Fitting a nanobody to a Chitinophaga DUF3598 protein

The surface this nanobody covers is a patchwork of strands, loops and a short helix. It includes an exposed strand edge, several aromatic and methionine side chains, and a scattering of charges. It belongs to our target, a DUF3598 domain-containing protein from Chitinophaga. Every structure and binding effect described here is computed, not measured.

The target sequence: MSDLYSGKWEGQYTLGDGYPKEMIGDTTSFDITMEVTDGALKGTCRDDKRKVPMSTPAVIEGFVRGGFINFVKTYAHAIAQDKYNTFFEMPELPSHEVIYTGYYKDEIFEGEWEFVSHTEVFPDGSIRQYLFHGTWSMKKL

The starting nanobody, 115 residues long: EVQLVESGGGLVQTGDSLRLSCAASGSAFSSYESAWFRQAPGKQRELVARVDGWDDKDYADFAKVRFTISRDTAKQTVYLQMSSLRPEDTAVYYCAVTFIIIGYWGQGTQVTVSS

Structure prediction before any mutation:
């Protein structure tokens, strides 16, 4: 059976640490279509084509439990622009997985997203992670 | 606005060496991956080499022996050192710098290798 959270959502995310200074605070809209069944979340996410003109939507997968949401958003490719604002999909470069976490309150999910760009393992077995980070929110349509 | 400017291309002879540079303008940022691509007339673009923020590098088969990608983080510059150039290396060479989702693609620099 479809969960209360199943359906279409619209939202936005905001760029934070890790990006060039002039990009921090930039906000991009997105829409999500998802099915939540027994807490398991699956769906797709399309970013605003004016900012991220990706031909294939990102895939989302994760869970919702007790108002807590956690999902991985996997983009099909990297995308880049030239000085004329022409966009190029770059399937030759690795796909990226972005982790979203948040909470449901007052009909809105909101929280933080992150991407681990590199993980360094030291000889003693300790680990350091390097992150891109930001915020997000969405409401059901 | 971040812009990528390639330089160092030109007309050279078979066997010559050439170093391409790709400089990022604008504010400093945490680049985690850079790449060089090339495209010859009438052909599809192809990856030449890529490097991440910790200098882990990956090369196309045709480039593994003759080309070296490197970066200078202080200058926000990525290099492609090309040696033993051949006529089939003739192409426009483009650099790309990525962070998640969105990156930048340069306008290209022409490399022409004569017999």
């Amino acid at each position: 059976m479809s969960d209360l959270y199943s359906g279409k959502w619209e939202g936005q995310y905001t760029l934070g640490d890790g990006y060039p200074k002039e990009m921090i605070g930039d906000t991009t809209s997105f829409d999500i279509t998802m099915e939540v069944t027994d807490g398991a979340l699956k769906g797709t996410c399309r970013d605003d084509k004016r900012k991220v003109p990706m031909s294939t939507p990102a895939v989302i997968e994760g869970f919702v439990r007790g108002g807590f949401i956690n999902f991985v958003k996997t983009y099909a490719h990297a995308i880049a622009q030239d000085k004329y604002n022409t966009f190029f999909e770059m399937p030759e470069l690795p796909s990226h997985e972005v982790i979203y976490t948040g909470y449901y309150k007052d009909e809105i999910f909101e929280g933080e997203w992150e991407f681990v760009s590199h993980t360094e393992v030291f000889p003693d077995g300790s680990i350091r992670q390097y992150l891109f980070h930001g915020t997000w929110s969405m409401k059901k349509l | 606005e971040v812009q990528l400017v390639e330089s160092g291309g030109g007309l050279v002879q078979t066997g010559d060496s050439l170093r391409l540079s790709c400089a990022a303008s604008g504010s400093a940022f945490s680049s985690y991956e850079s790449a060089w691509f090339r495209q010859a007339p009438g052909k599809q673009r192809e990856l030449v080499a890529r490097v991440d923020g910790w200098d882990d590098k990956d090369y196309a088969d045709f480039a593994k022996v003759r080309f070296t990608i490197s970066r200078d983080t202080a200058k926000q510059t990525v290099y492609l050192q090309m040696s033993s150039l051949r006529p089939e290396d003739t192409a426009v060479y483009y650099c790309a710098v990525t962070f998640i989702i969105i990156g930048y693609w340069g306008q290209g620099t022409q490399v022409t290798v004569s017999s």

Numbering runs sequentially along each chain, with no antibody scheme. In the starting model, the binder's third binding loop, CDR3, lies along the target's strand edge, where binder residues Ile101, Gly103 and Trp105 form backbone hydrogen bonds with target Ile79 and Gln81. The binder's CDR1 reaches target Pro20, Lys21 and Glu22, while its framework meets the stretch around target Met90. All mutations are in the binder, and each candidate is built on and compared with the running best, initially this starting design.

We begin in CDR3. Bottom line on p.Gly103Leu: much poorer predicted binding. The glycine hydrogen bonds through its backbone to target Ile79 and Gln81, and with leucine there, the binder cannot be placed reliably at all. Glycine has only a hydrogen for a side chain, so a likely explanation is that the strand pairing leaves too little room for leucine.

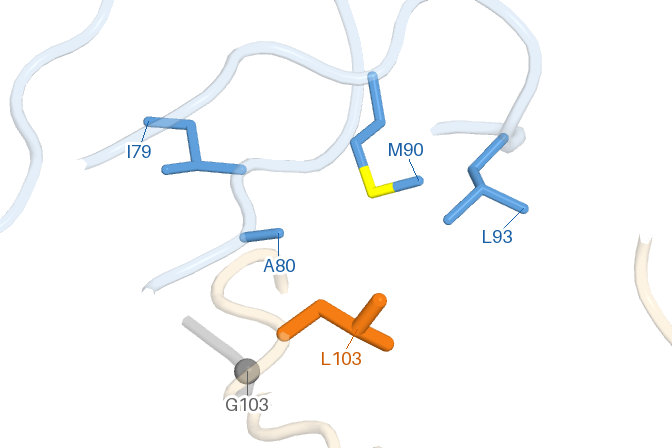
The p.Gly103Leu site with target Ile79, Ala80, Met90 and Leu93, showing the old side chain in gray, the new one in orange and the target's residues in blue. The close-ups each come from a single predicted structure, whose polar contacts are dashed; only those that persist from model to model count as bonds in the text.

If we introduce p.Gly103Arg together with p.Tyr104Phe, we can expect far looser binding. Before the change, binder Tyr104 rests against target Gln81, beside the glycine's backbone bonds. Afterward there is no trustworthy arrangement to inspect. Arginine's bulk is a natural suspect, though this candidate cannot separate it from the loss of the tyrosine hydroxyl.

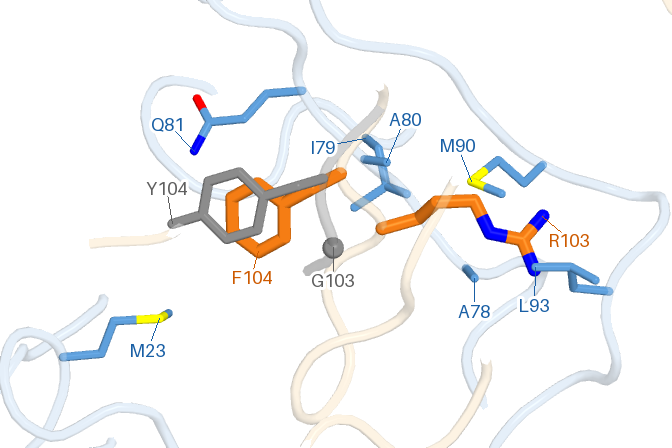
The p.Gly103Arg and p.Tyr104Phe variant laid onto the earlier design's pose, near target Met23, Ile79, Ala80 and Gln81.

Per the model, p.Gly103Tyr probably lowers affinity for the target sharply. Once more, a well-defined pairing with target Ile79 and Gln81 gives way to an uncertain complex. An aromatic ring fares no better than a branched hydrocarbon, which points to space or backbone shape as the constraint. The starting design remains the running best.

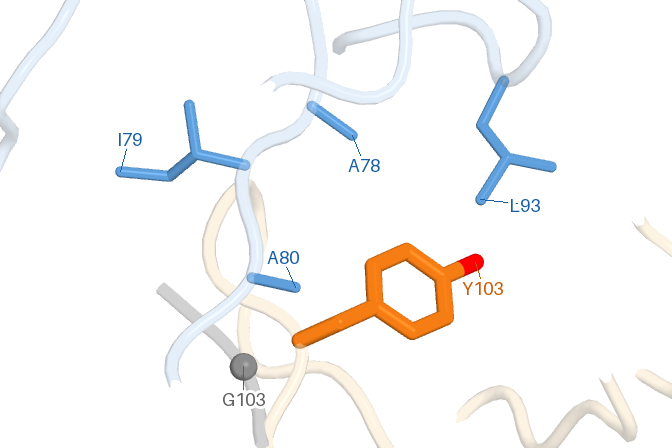
The p.Gly103Tyr site beside target Ala78, Ile79, Ala80 and Leu93.

Over in CDR1, the bottom line on p.Glu33Leu is that predicted binding is essentially unaffected. The glutamate only grazes target Leu93 and Pro94, whereas leucine settles against both, a sensible match of nonpolar groups. Other contacts reshuffle: binder Ser30 gains a backbone bond to target Gly18, for example, while binder Phe99 loses touch with target Met23. The gains and losses may simply cancel, and the mutation is not kept.

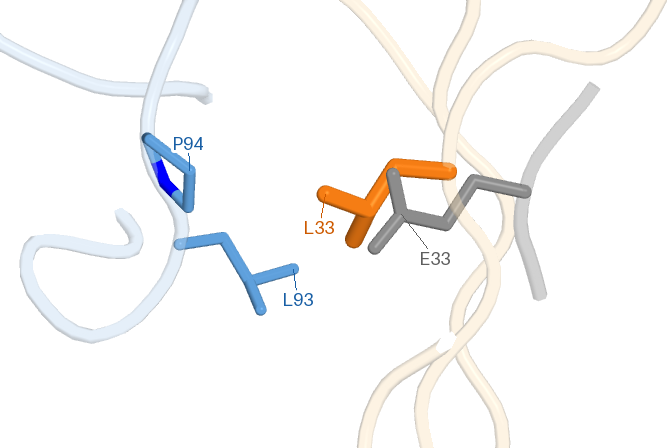
The p.Glu33Leu site next to target Leu93 and Pro94.

Introduce p.Trp54Ser and p.Ile102Phe together, and the predicted result is much tighter binding. In CDR2, the tryptophan leans on target His118, while the serine just brushes it and Ser117. In CDR3, Ile102 contacts only target Val52, but phenylalanine also reaches Tyr13, Leu15 and Met23. Binder Arg45 picks up target Phe88 as well. A broad ring plausibly suits that hydrophobic cluster, but neither mutation is tested alone, so the credit is shared. Both enter the new running best.

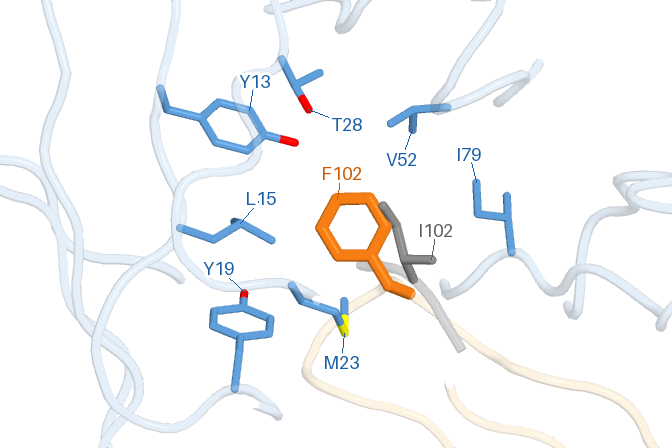
The p.Ile102Phe site among target Tyr13, Leu15, Tyr19, Met23 and Val52.

According to the model, p.Ile100Gly probably boosts affinity. This CDR3 isoleucine nestles among target His96, Trp113, Phe115 and Phe132, and glycine keeps only faint contact with His96 and Phe115. Giving up hydrophobic contact is usually costly, so the contacts do not explain the gain. Perhaps glycine lets the loop adopt a less strained shape. The mutation joins the running best.

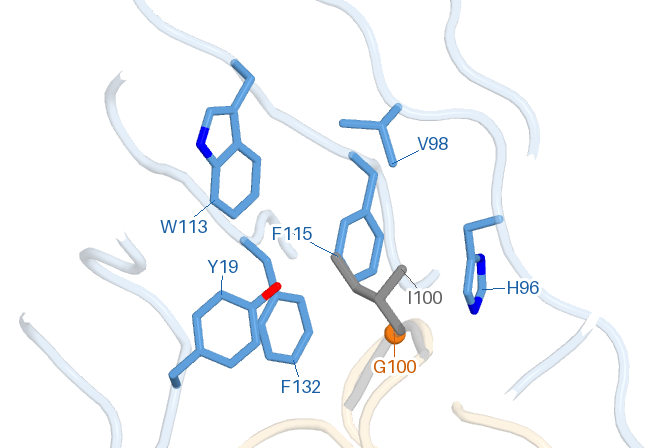
The p.Ile100Gly site facing target His96, Trp113, Phe115 and Phe132.

Bottom line on p.Ser27Pro with p.Ser31Gly: poorer binding in the prediction. Binder Ser27 hydrogen bonds to target Glu22 and the backbone of Lys21. Proline, which has neither a hydroxyl nor a backbone NH, is left skimming Glu22. Binder Ser31 bonds to target Ser117 and His118 and touches Phe132, while glycine holds only a backbone bond to Ser117. Binder Phe102 also slips off target Met23. Either mutation could be responsible, and both are dropped.

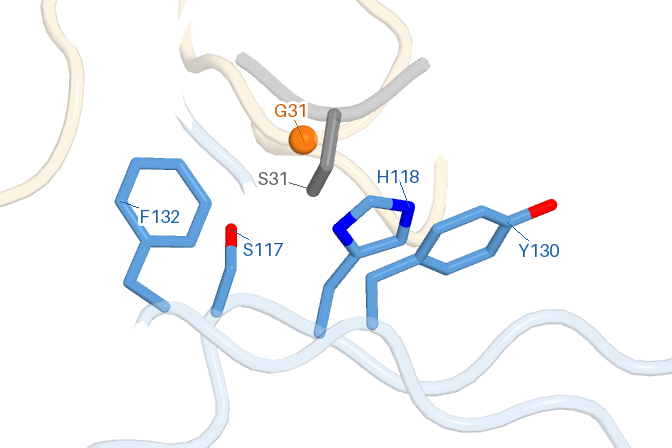
The p.Ser31Gly site with target Ser117, His118, Tyr130 and Phe132.

If we combine p.Phe99Leu and p.Gly103Lys, the model gives us far looser binding. Binder Phe99 sits among target Tyr19, Pro20, Met23 and Phe132, a good setting for an aromatic ring, and Gly103 pairs with the strand edge. The variant has no dependable placement. Other replacements of the glycine do as badly by themselves, so we learn little about whether position 99 could accept leucine.

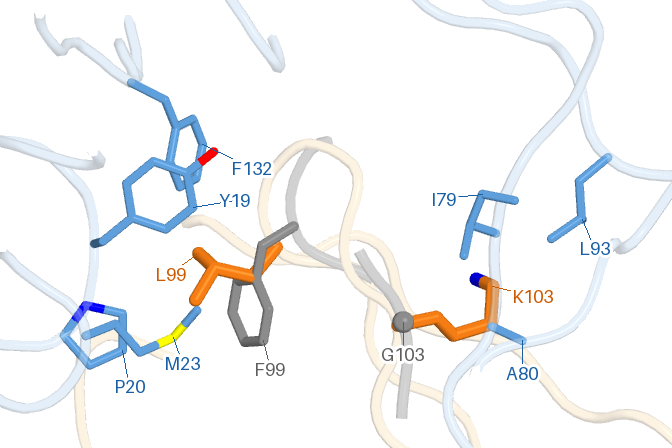
The p.Phe99Leu and p.Gly103Lys sites with target Tyr19, Pro20, Met23, Ile79 and Phe132.

Per the model, pairing p.Ser27Lys with p.Ser31Thr probably lowers affinity. Lysine might seem a good partner for target Glu22, yet it forms no lasting contact, and the serine's bonds to Lys21 and Glu22 vanish. Threonine makes a backbone bond to target Ser117 and meets Tyr130, but loses His118 and Phe132. Binder Phe29 also leaves target Pro20. The small serines may seat CDR1 more neatly, though we cannot say which matters more here. Both stay.

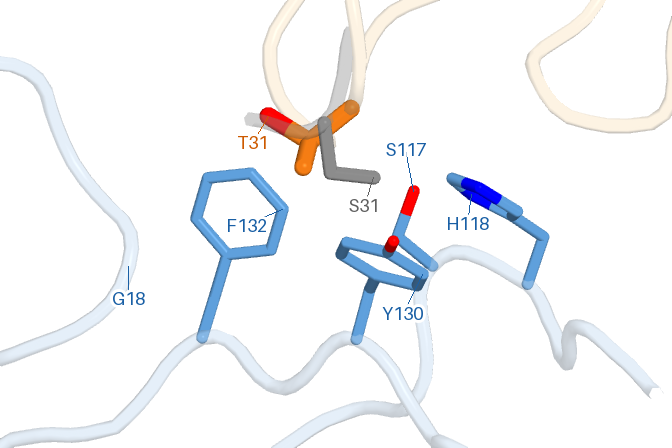
The p.Ser31Thr site near target Gly18, Ser117, His118, Tyr130 and Phe132.

Back in CDR3, the verdict on p.Ile101His is improved predicted binding. Histidine retains the isoleucine's contact with target Tyr75 and its backbone bond to Ile79, while letting go of Val52. Binder Phe102 now touches target Gln81 and binder Trp105 touches target Ala80, although binder Ser27 and Ser31 lose hydrogen bonds. One reading is that the compact ring helps CDR3 sit closer along the strand. This candidate becomes the running best.

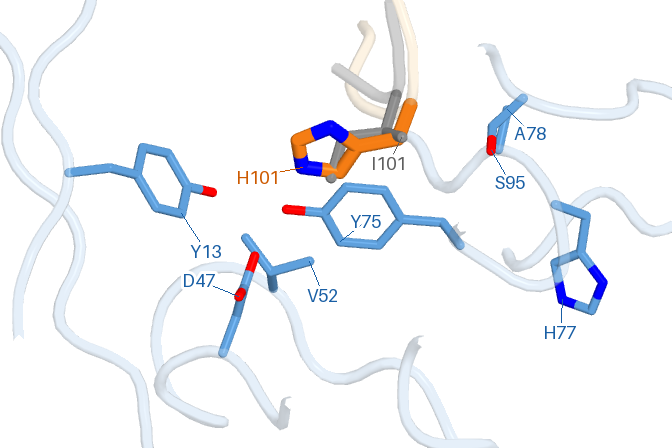
The p.Ile101His site surrounded by target Tyr13, Asp47, Val52, Tyr75 and His77.

If we introduce p.Ser31Phe, what we should see is looser binding. In the running best, this serine touches target Phe132, so a pairing of aromatic rings sounds attractive. Yet the phenylalanine finds no consistent partner, and binder Trp105 loses its contact with target Ala80. The larger side chain may not fit where serine does. We keep the serine.

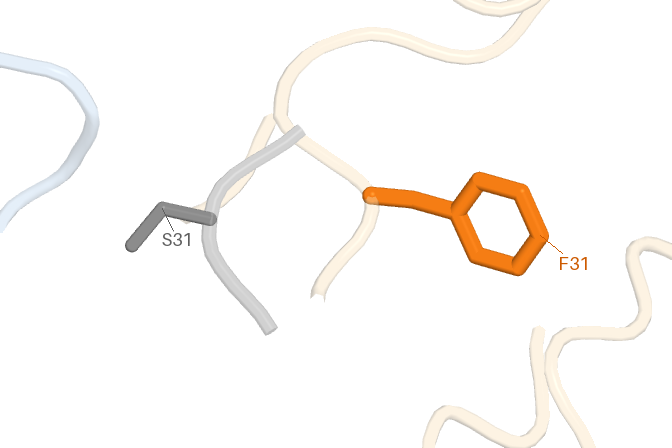
The p.Ser31Phe site with the old binder laid onto the new pose, and no target residue close enough to be drawn.

The model says p.His101Tyr probably reduces affinity. Tyrosine preserves the contact with target Tyr75 and the backbone bond to Ile79, adds a hydrogen bond to Tyr13 and regains Val52. Binder Ser31 even recovers its bonds to target Ser117 and His118. These contacts do not account for the decline, a reminder that a busier interface need not be a better one. Histidine stays.

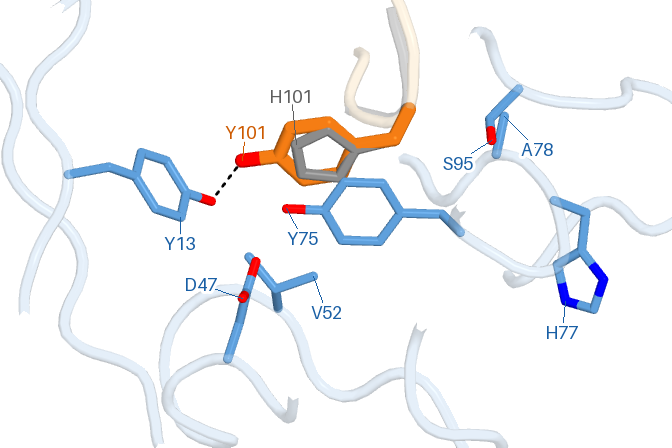
The p.His101Tyr site with target Tyr13, Asp47, Val52, Tyr75 and His77.

Bottom line on p.Tyr32Glu plus p.Phe102Leu: binding is predicted to be poorer. By now binder Tyr32 only brushes target Ser117, and glutamate does the same. At position 102, the phenylalanine's contact with target Gln81 is exchanged for leucine contacts with Leu15 and Met23. Binder Thr98 gains target Ala78 and binder His101 bonds to target Tyr75, but binder Glu33 loses a hydrogen bond to target His96. The cost could come from a new charge beside Glu33, the smaller side chain at 102, or both. Neither mutation is kept.

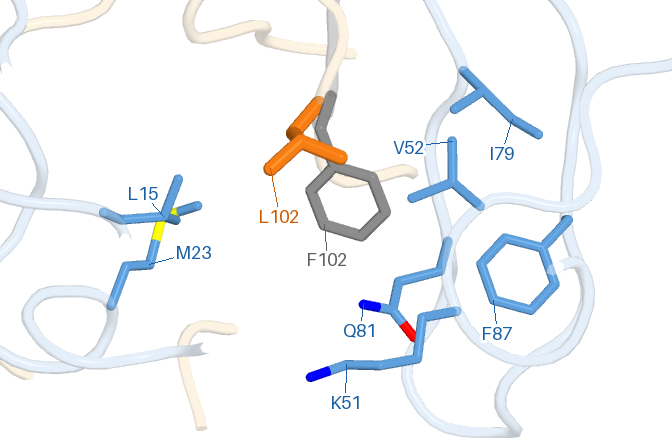
The p.Phe102Leu site among target Leu15, Met23, Val52, Ile79 and Gln81.

With p.Gly26Ser, we can expect steady binding. The glycine lies at the fringe of the interface, just reaching target Glu22, and serine lightly touches both Pro20 and Glu22. Binder Val2 meets target Met23, and binder Ser27 and Ser31 regain bonds to target Lys21 and Ser117, respectively, with no clear net benefit. This position apparently has room for a small side chain. The running best is unchanged.

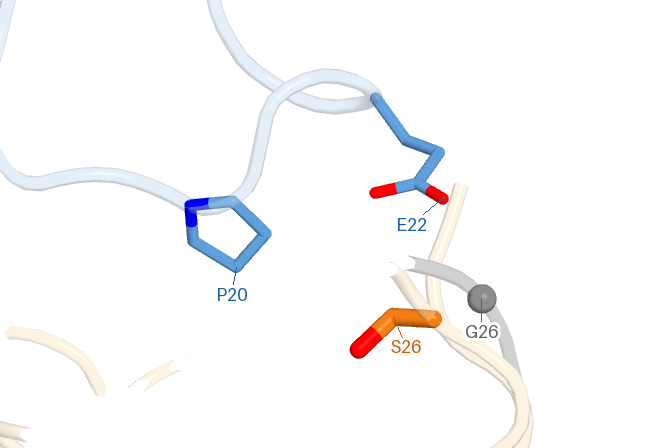
The p.Gly26Ser site beside target Pro20 and Glu22.

Per the model, p.Tyr104Ser probably lowers affinity by a large margin. The tyrosine lies against target Met23 and Gln81, linking the helix to the strand edge, while serine hardly reaches Ala80 and Gln81. Binder Glu33 also loses its bond to target His96, and a new contact between binder Gln107 and target Lys83 does not compensate. Serine still has a hydroxyl, so the ring's broad surface is probably what is missed. Tyrosine stays.

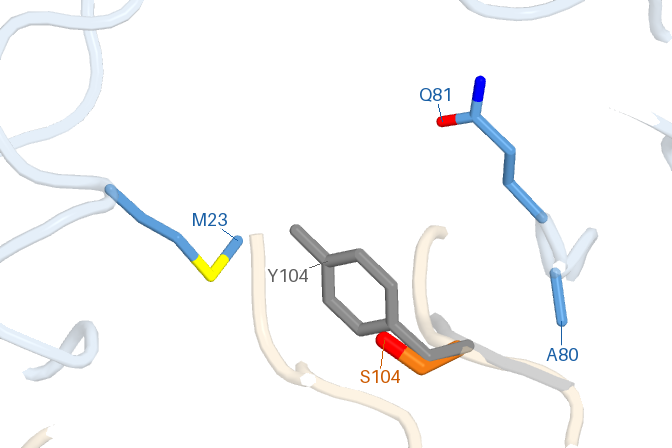
The p.Tyr104Ser site with target Met23, Ala80 and Gln81.

The best design overall carries p.Trp54Ser, p.Ile100Gly, p.Ile101His and p.Ile102Phe. Its interface is modelled with confidence, and its predicted binding is far better than that of the starting design.

The final sequence: EVQLVESGGGLVQTGDSLRLSCAASGSAFSSYESAWFRQAPGKQRELVARVDGSDDKDYADFAKVRFTISRDTAKQTVYLQMSSLRPEDTAVYYCAVTFGHFGYWGQGTQVTVSS

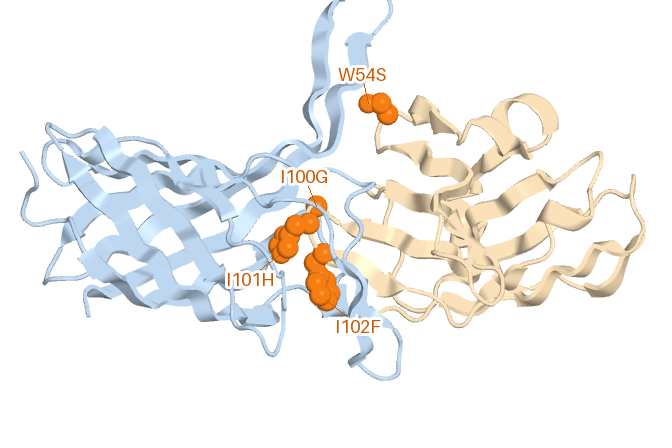
The whole final complex, with the target in pale blue, the binder in pale orange and the side chains that differ from the start as orange spheres.

So what does this target want? The predictions favor a CDR3 that pairs its backbone with target Ile79 and Gln81 through binder positions 101, 103 and 105. Position 103 is best left as glycine, and 104 appears to need a large ring against target Met23 and Gln81. Histidine beats both isoleucine and tyrosine at 101, and glycine beats isoleucine at 100. Phenylalanine at 102 and serine at 54 are favored as a pair. Binder Phe99 and Trp105 cover hydrophobic patches around target Pro20 and Met90, respectively, and binder Phe37 also meets Met90, though none of the three is tested alone.

In CDR1, the predictions favor keeping the small, polar Ser27 near target Glu22 and Ser31 near target Phe132, while positions 26 and 33 tolerate the substitutions tried. They argue against bulk at 103 or 31, against shrinking 104 to serine, and against choosing a residue merely because it adds contacts.